User: The target is a putative sensor of blue light using FAD, from Sphingomonas sp. EC-HK361, possibly a single domain of it: MLCSTMYLSHSRLTLPADAAQVSAIHHLSVARNRDLNLTGLLVVTPRNFAQYLEGEGDAVSAVMTSICRDLRHERVVIVPPPQISYRRFPTWRLTWLGPDRALTDTLQPIFDDIETTAPEDRATTLLHTIEALSSDRVY

The starting design is a 72-residue minibinder: MEVLEANDKVIAVLEGDKVVFYDKNGKVLKTVSVEDVEEGVAFLLKDSEDNRFDAFVYKEDGKIKVMIFPNN

Modelled complex:
Amino acid sequence: MLCSTMYLSHSRLTLPADAAQVSAIHHLSVARNRDLNLTGLLVVTPRNFAQYLEGEGDAVSAVMTSICRDLRHERVVIVPPPQISYRRFPTWRLTWLGPDRALTDTLQPIFDDIETTAPEDRATTLLHTIEALSSDRVY
Amino acid sequence: MEVLEANDKVIAVLEGDKVVFYDKNGKVLKTVSVEDVEEGVAFLLKDSEDNRFDAFVYKEDGKIKVMIFPNN
């Protein structure tokens, strides 16, 4: 069954100094997602990680467990996306967005709101904003 | 002109105050101004053969750096 998950977390990394660590996370995640037939998107801002993943339910659950144990971020909050019948990012194993100023300025108010309110009330807004930003960045 | 990063499909070149991404046929895929890369900027590339990449351009110790990742 096709499933999805989404989370928001606080980054423990500092950019640009830790760009190699973000690169390593992204590189390994693309390989993992290829092997598990997952697709998705990783957002990086100065203060946060967010990620949307879609695919087979057991694979999504296993990867989310690994993500929750990763020490490069903290205070992981599940932001449960709407159920899906088809993939939102079918051609991307893991698309990287950010941390440029324009993207950060758009997303940071949404992230801050999630951290202080009920995350389930913000899931649709966050997901649609991420989708729109990803569409504008394909060349 | 300085090559910042390359693989068998894409090459990123520093040309004055710009970073220019070319496909293997010399077509420009993306241009990024050096002024825009202080915190880093990521974007998606697709060449004429539908090969897909993530690219990240950033500044480290005053130098422009580029990473390119296949995403097929």

Where is the site?

Reply: It spans the target's helical stretch from Ala19 to Arg34, the strand from Leu94 to Trp96, nearby loops and the C-terminal tail. All structures and outcomes here are computed predictions, not assay measurements. The starting design, our first baseline, has no reliable binding pose.

User: Binder Asn71 sits in a loop, with no contacts to assign yet. Would N71K outcompete the baseline?

Reply: No, it is predicted to lose. The pose stays uncertain, so contacts cannot say why.

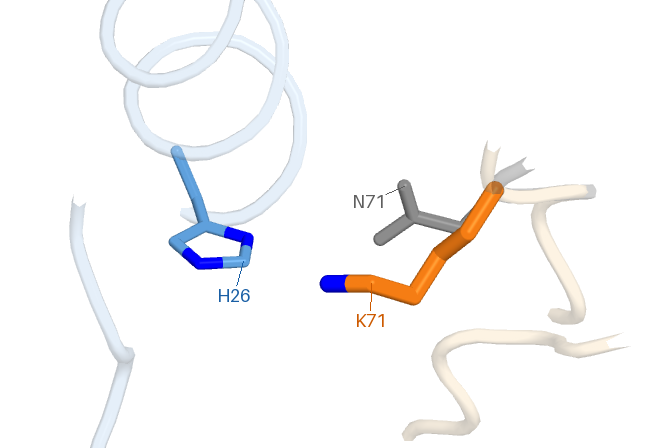
N71K near target His26, with the old binder laid onto the new pose; close-ups show old side chains gray, new ones orange and target residues blue. These views use one predicted model apiece and draw its polar contacts as dashes; the text goes by what most predictions agree on, which may be fewer bonds.

User: K30V and V41Y change binder strands 4 and 5, also without known contacts. Are they worth keeping?

Reply: Yes, predicted binding improves, and this variant becomes the baseline. A definite pose appears: binder Val30 rests against target Tyr139, while binder Tyr41 packs against target Asp100 and Arg137 and hydrogen-bonds to Tyr139. Together they may give the target's tail a surface to settle on.

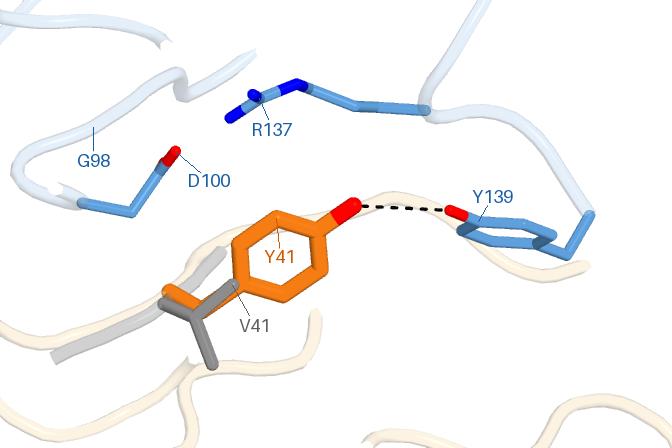
V41Y with target Gly98, Asp100, Arg137 and Tyr139.

User: Next are F53Y, E60R and F69L. In binder strand 6, Phe53 grazes target Trp92, and Glu60 grazes target Pro16 and Ala17. Phe69, in strand 7, lies against target His26 and Trp96. Is this a downgrade?

Reply: Yes, a large predicted downgrade, with no dependable pose. Losing the flat ring at 69 may matter, but the substitutions cannot be separated.

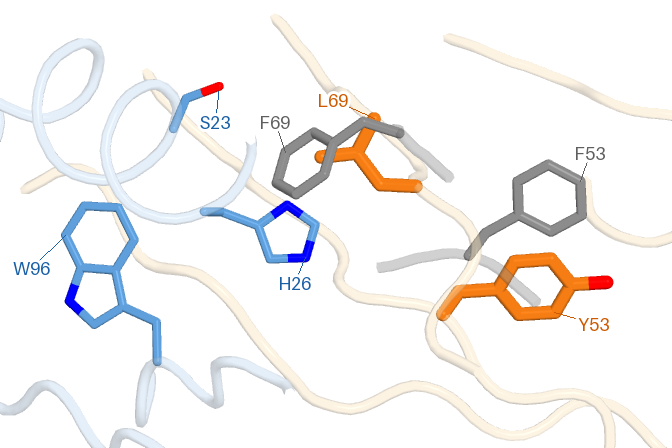
F69L and F53Y with target Ser23, His26 and Trp96.

User: Binder Ala42, in strand 5, packs against target Trp96 and Leu97 and shares a backbone hydrogen bond with Gly98. The backbone at the binder's terminal Asn72 bonds to target Arg34. Does A42K with N72D lose affinity?

Reply: Yes, predicted affinity is lost, and the pose becomes uncertain. A long, charged lysine may fit poorly in alanine's nonpolar spot, though N72D could contribute.

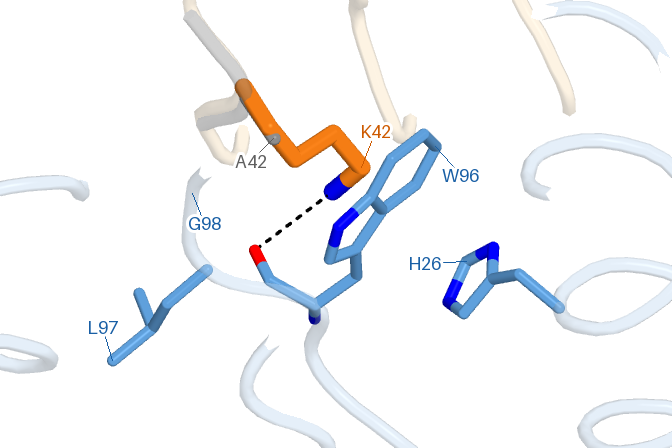
A42K with target His26, Trp96, Leu97 and Gly98.

User: Glu39, in a binder loop, forms a salt bridge with target Arg101. Would E39K beat the baseline?

Reply: No, it is predicted to lose badly, with no settled pose. Lysine plausibly turns attraction to Arg101 into repulsion.

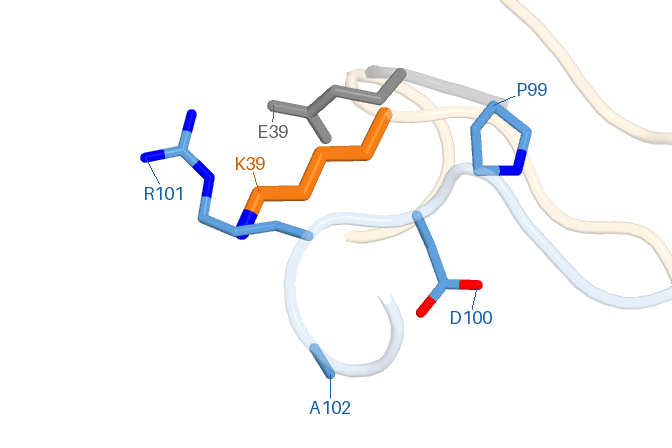
E39K, laid onto the baseline's pose, with target Pro99, Asp100, Arg101 and Ala102.

User: Consider A42L, L44V and M67E. Binder Ala42 meets target Trp96 and Leu97. Leu44, on the same strand, packs against target Trp92, Thr95 and Val138, with backbone hydrogen bonds to Arg137 and Tyr139. Met67, in strand 7, touches target Ala20 and Ser23. Are these worth adopting?

Reply: No, predicted binding declines and the pose is unresolved. Crowding at 42, shorter reach at 44 or a poorly paired charge at 67 could each be responsible.

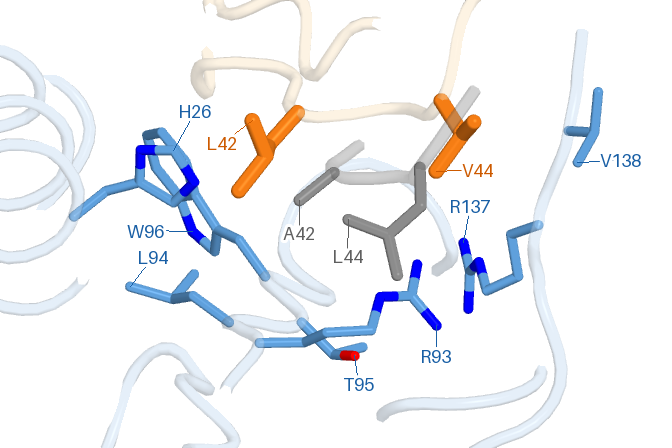
L44V and A42L with target His26, Trp96, Arg137 and Val138.

User: Binder Tyr58, in strand 6, rests on target Ala19. Should Y58W count as a downgrade?

Reply: No, it is predicted to be essentially a lateral move, so the baseline stays. Tryptophan also rests on Ala19, and its larger ring apparently finds nothing more to grip.

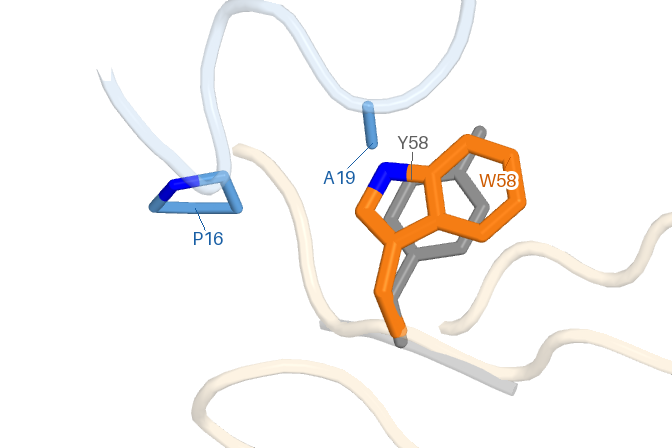
Y58W with target Pro16 and Ala19.

User: Binder Glu39 pairs with target Arg101, and Asp54, in strand 6, sits against target His26. Does E39R with D54E lose affinity?

Reply: Yes, the predicted loss is large, and no clear pose remains. As with lysine, a positive charge near Arg101 is a likely cause, though the longer acid at 54 may add to it.

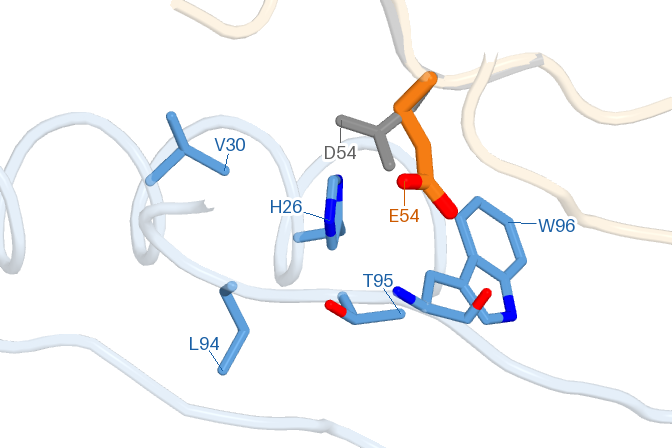
D54E, laid onto the baseline's pose, with target His26, Val30 and Trp96.

User: Phe56, in binder strand 6, packs against target Ala19, Trp96 and Pro99. Would F56M outcompete the baseline?

Reply: No, it is expected to lose, and its placement is unreliable. Methionine is hydrophobic too, so this patch probably prefers a broad, rigid ring.

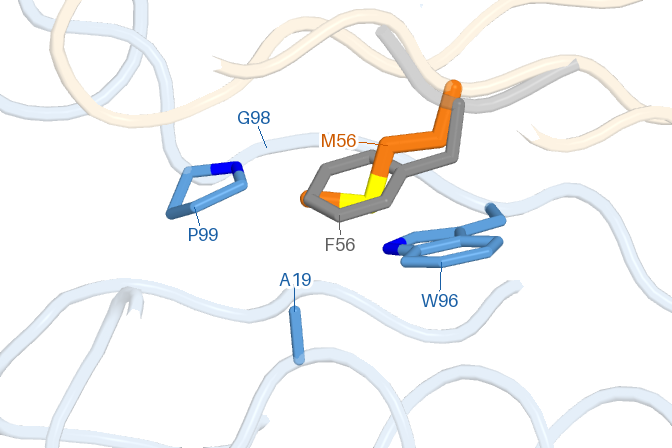
F56M with target Ala19, Trp96, Gly98 and Pro99.

User: Suppose F56M comes with L44Y and L45A. Binder Phe56 covers that same patch, Leu44 meets target Trp92, Thr95 and Val138, and Leu45 brushes target Trp92 and Tyr139. Is the set worth keeping?

Reply: No, predicted binding declines sharply, with no convincing pose. The drop exceeds that of F56M alone, suggesting an added cost from tyrosine's bulk at 44, the trimming at 45, or both.

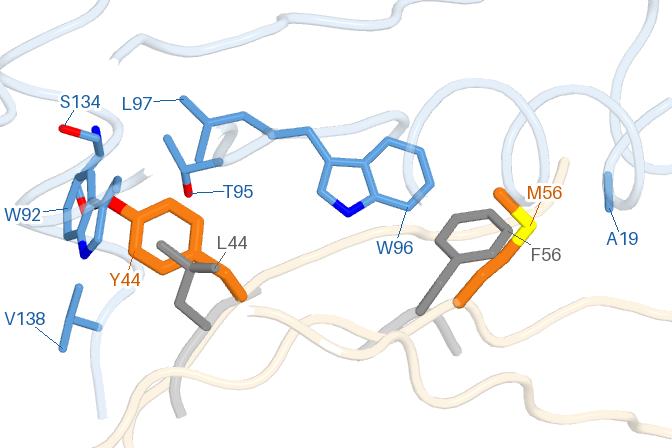
L44Y and F56M with target Ala19, Trp92, Thr95, Trp96 and Val138.

User: L44K alone replaces the binder leucine lying against target Trp92, Thr95 and Val138. Is it a downgrade?

Reply: Yes, a predicted downgrade, without a trustworthy pose. That largely nonpolar niche probably suits leucine's compact shape and offers a charge little compensation.

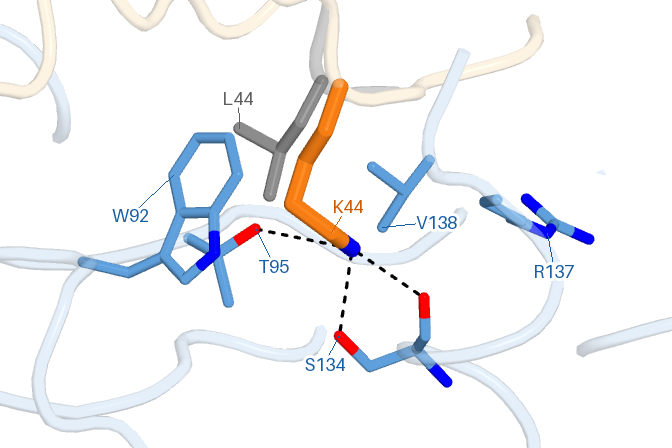
L44K with target Trp92, Thr95, Arg137 and Val138.

User: Binder Tyr41 packs against target Asp100 and Arg137 and hydrogen-bonds to Tyr139. Does Y41A lose affinity?

Reply: Yes, modelled affinity falls and the pose is no longer secure. This isolates position 41 and suggests that tyrosine contributed to the earlier gain, with a reach that alanine lacks.

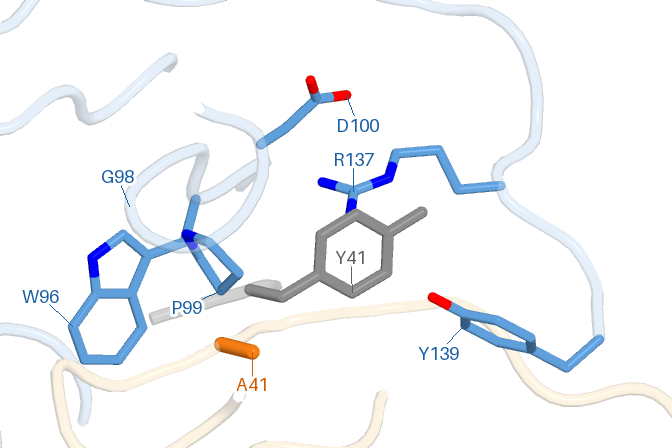
Y41A with target Trp96, Asp100, Arg137 and Tyr139.

User: E39Y replaces the binder glutamate that bridges to target Arg101. Would it outcompete the baseline?

Reply: Yes, it is predicted to win by a wide margin, and it becomes the baseline. Tyr39 nestles against target Leu15, Pro16, Pro46 and Pro99. Binder Asp54 gains contact with target Trp96 and binder Tyr58 with target Ala20, while binder Tyr41 loses its hydrogen bond to target Tyr139. Aromatic rings pack well on proline, which likely outweighs the salt bridge. The trouble with lysine and arginine may therefore be their charge and lack of such a ring.

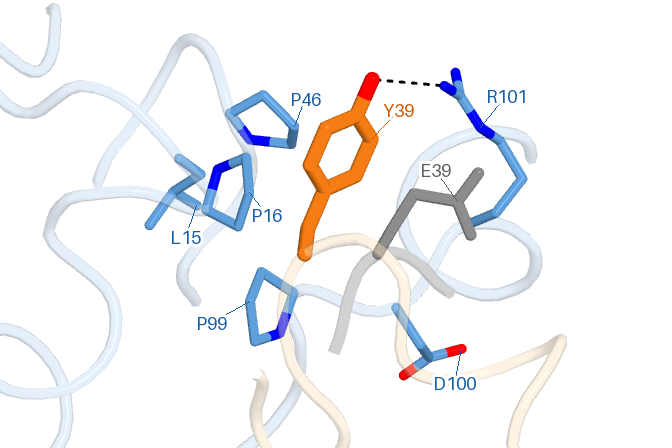
E39Y with target Leu15, Pro16, Pro46, Pro99 and Arg101.

User: Lys46, in binder strand 5, makes a backbone hydrogen bond with target Tyr139. Is K46M worth adopting?

Reply: No, predicted binding declines steeply and the pose becomes doubtful. A backbone contact does not explain that. Possibly lysine's charge complements the carboxylate ending the target chain.

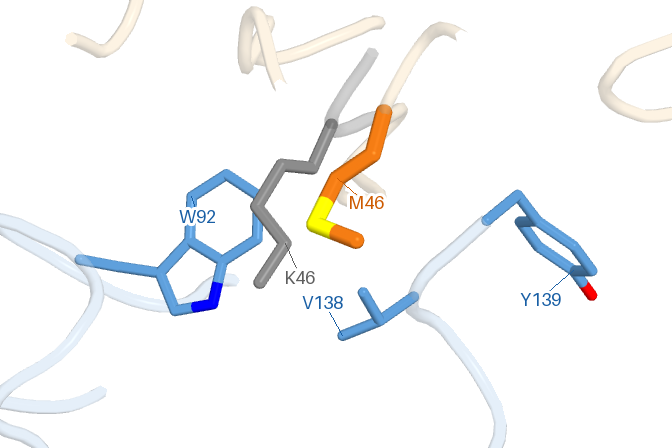
K46M, laid onto the baseline's pose, with target Trp92, Val138 and Tyr139.

User: Binder Phe69 now lies against target His26 and His27. Should F69H be considered a downgrade?

Reply: No, it is a predicted upgrade and becomes the baseline. His69 retains only the contact with target His27, so added packing is not the explanation. A smaller, more polar ring may suit this polar stretch of helix.

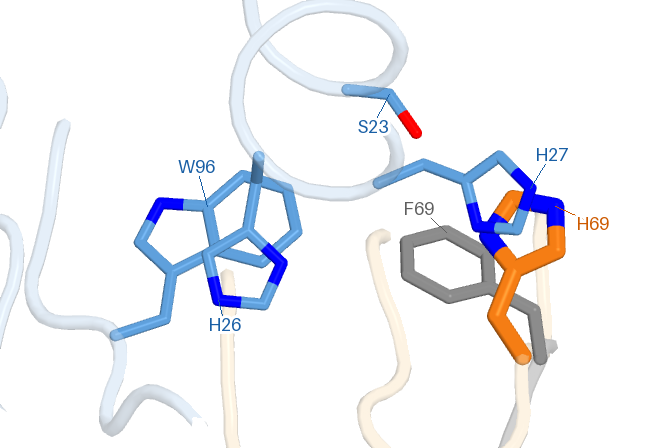
F69H with target Ser23, His26, His27 and Trp96.

User: Take F21I, N51Y and Y58F. Binder Phe21, in strand 3, and Asn51, in strand 6, have no lasting target contact, while Tyr58 covers target Ala19 and Ala20. Does this variant lose affinity?

Reply: No, it gains predicted affinity and is the new baseline. Ile21 and Tyr51 make no lasting contact either, and Phe58 covers the same alanines. Binder Leu45 now packs against target Tyr139, while target Arg137 loses its packing with binder Phe43 and its backbone bond with binder Leu44. Dropping a hydroxyl may suit the alanines, but no substitution can be credited alone.

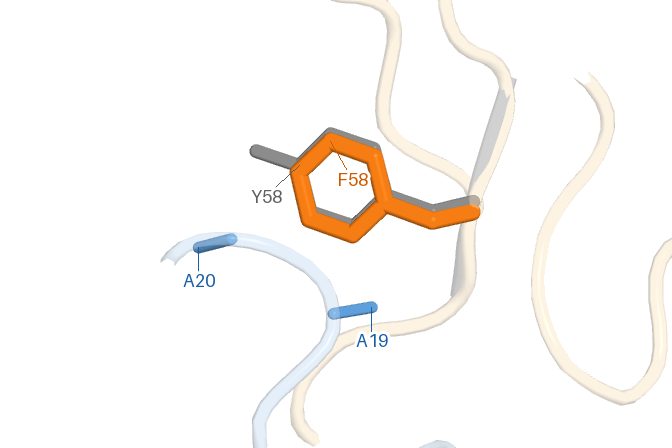
Y58F with target Ala19 and Ala20.

User: Now Y39E, L44F and F58Y. Binder Tyr39 sits among target Leu15 and the prolines, Leu44 meets target Trp92 and Thr95 with a backbone bond to Tyr139, and Phe58 covers target Ala19 and Ala20. Would this beat the baseline?

Reply: No, it is predicted to lose heavily, with no firm pose. Undoing E39Y probably costs much of that, although a ring at 44 and the restored hydroxyl at 58 may contribute.

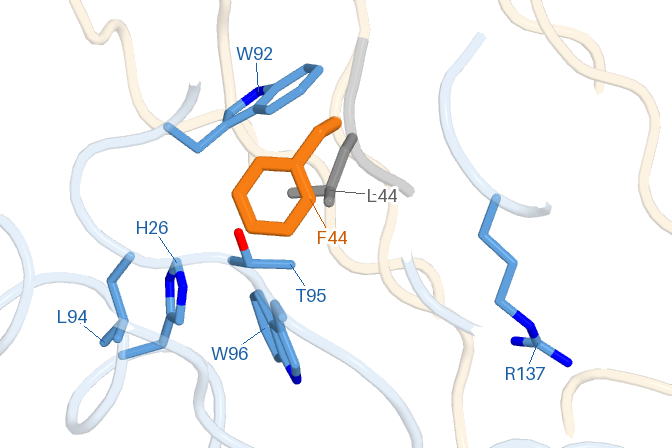
L44F, laid onto the baseline's pose, with target Trp92, Thr95, Trp96 and Arg137.

User: Which design is best overall?

Reply: The one carrying F21I, K30V, E39Y, V41Y, N51Y, Y58F and F69H. Its modelled interface is confident, and it is predicted to bind far better than the start: MEVLEANDKVIAVLEGDKVVIYDKNGKVLVTVSVEDVEYGYAFLLKDSEDYRFDAFVFKEDGKIKVMIHPNN

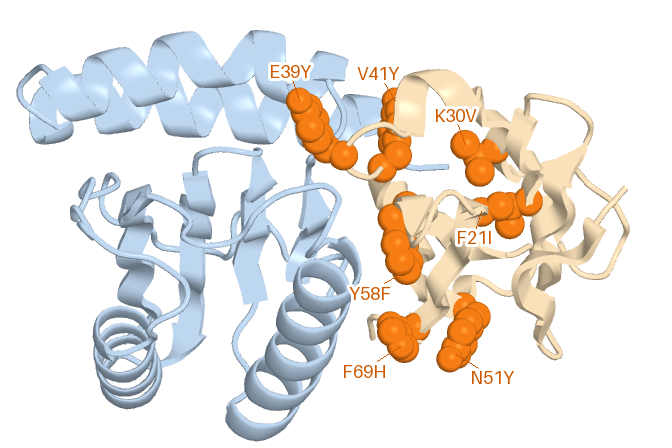
The final complex, with the target pale blue, the binder pale orange and side chains that differ from the start as orange spheres.

User: What does this target want from a binder?

Reply: The predictions favor aromatic side chains on its nonpolar patches: binder Tyr39 against target Leu15 and the prolines, Phe56 against target Ala19, Trp96 and Pro99, and Phe58 over target Ala19 and Ala20. At binder position 69, they prefer histidine to phenylalanine beside target His27.

They also favor keeping binder strand 5, with tyrosine at 41 against target Asp100, alanine at 42 against target Trp96, leucine at 44 against target Trp92 and Thr95, and lysine at 46. Binder positions 44 and 46 make backbone bonds to target Tyr139, which binder Val30, Phe43 and Leu45 pack against.

At the edges, binder Glu38 supplies a salt bridge to target Arg101, binder Arg52 meets target Thr91 and Trp92, and binder Asn71 hydrogen-bonds to the target backbone at Arg93 and Leu94.

The predictions argue against positive charge at binder position 39, lysine at 44 or 71, methionine at 46 or 56, and alanine at 41. Larger residues at 42 and other replacements at 44 also look unfavorable, though those appear only in combination with other substitutions.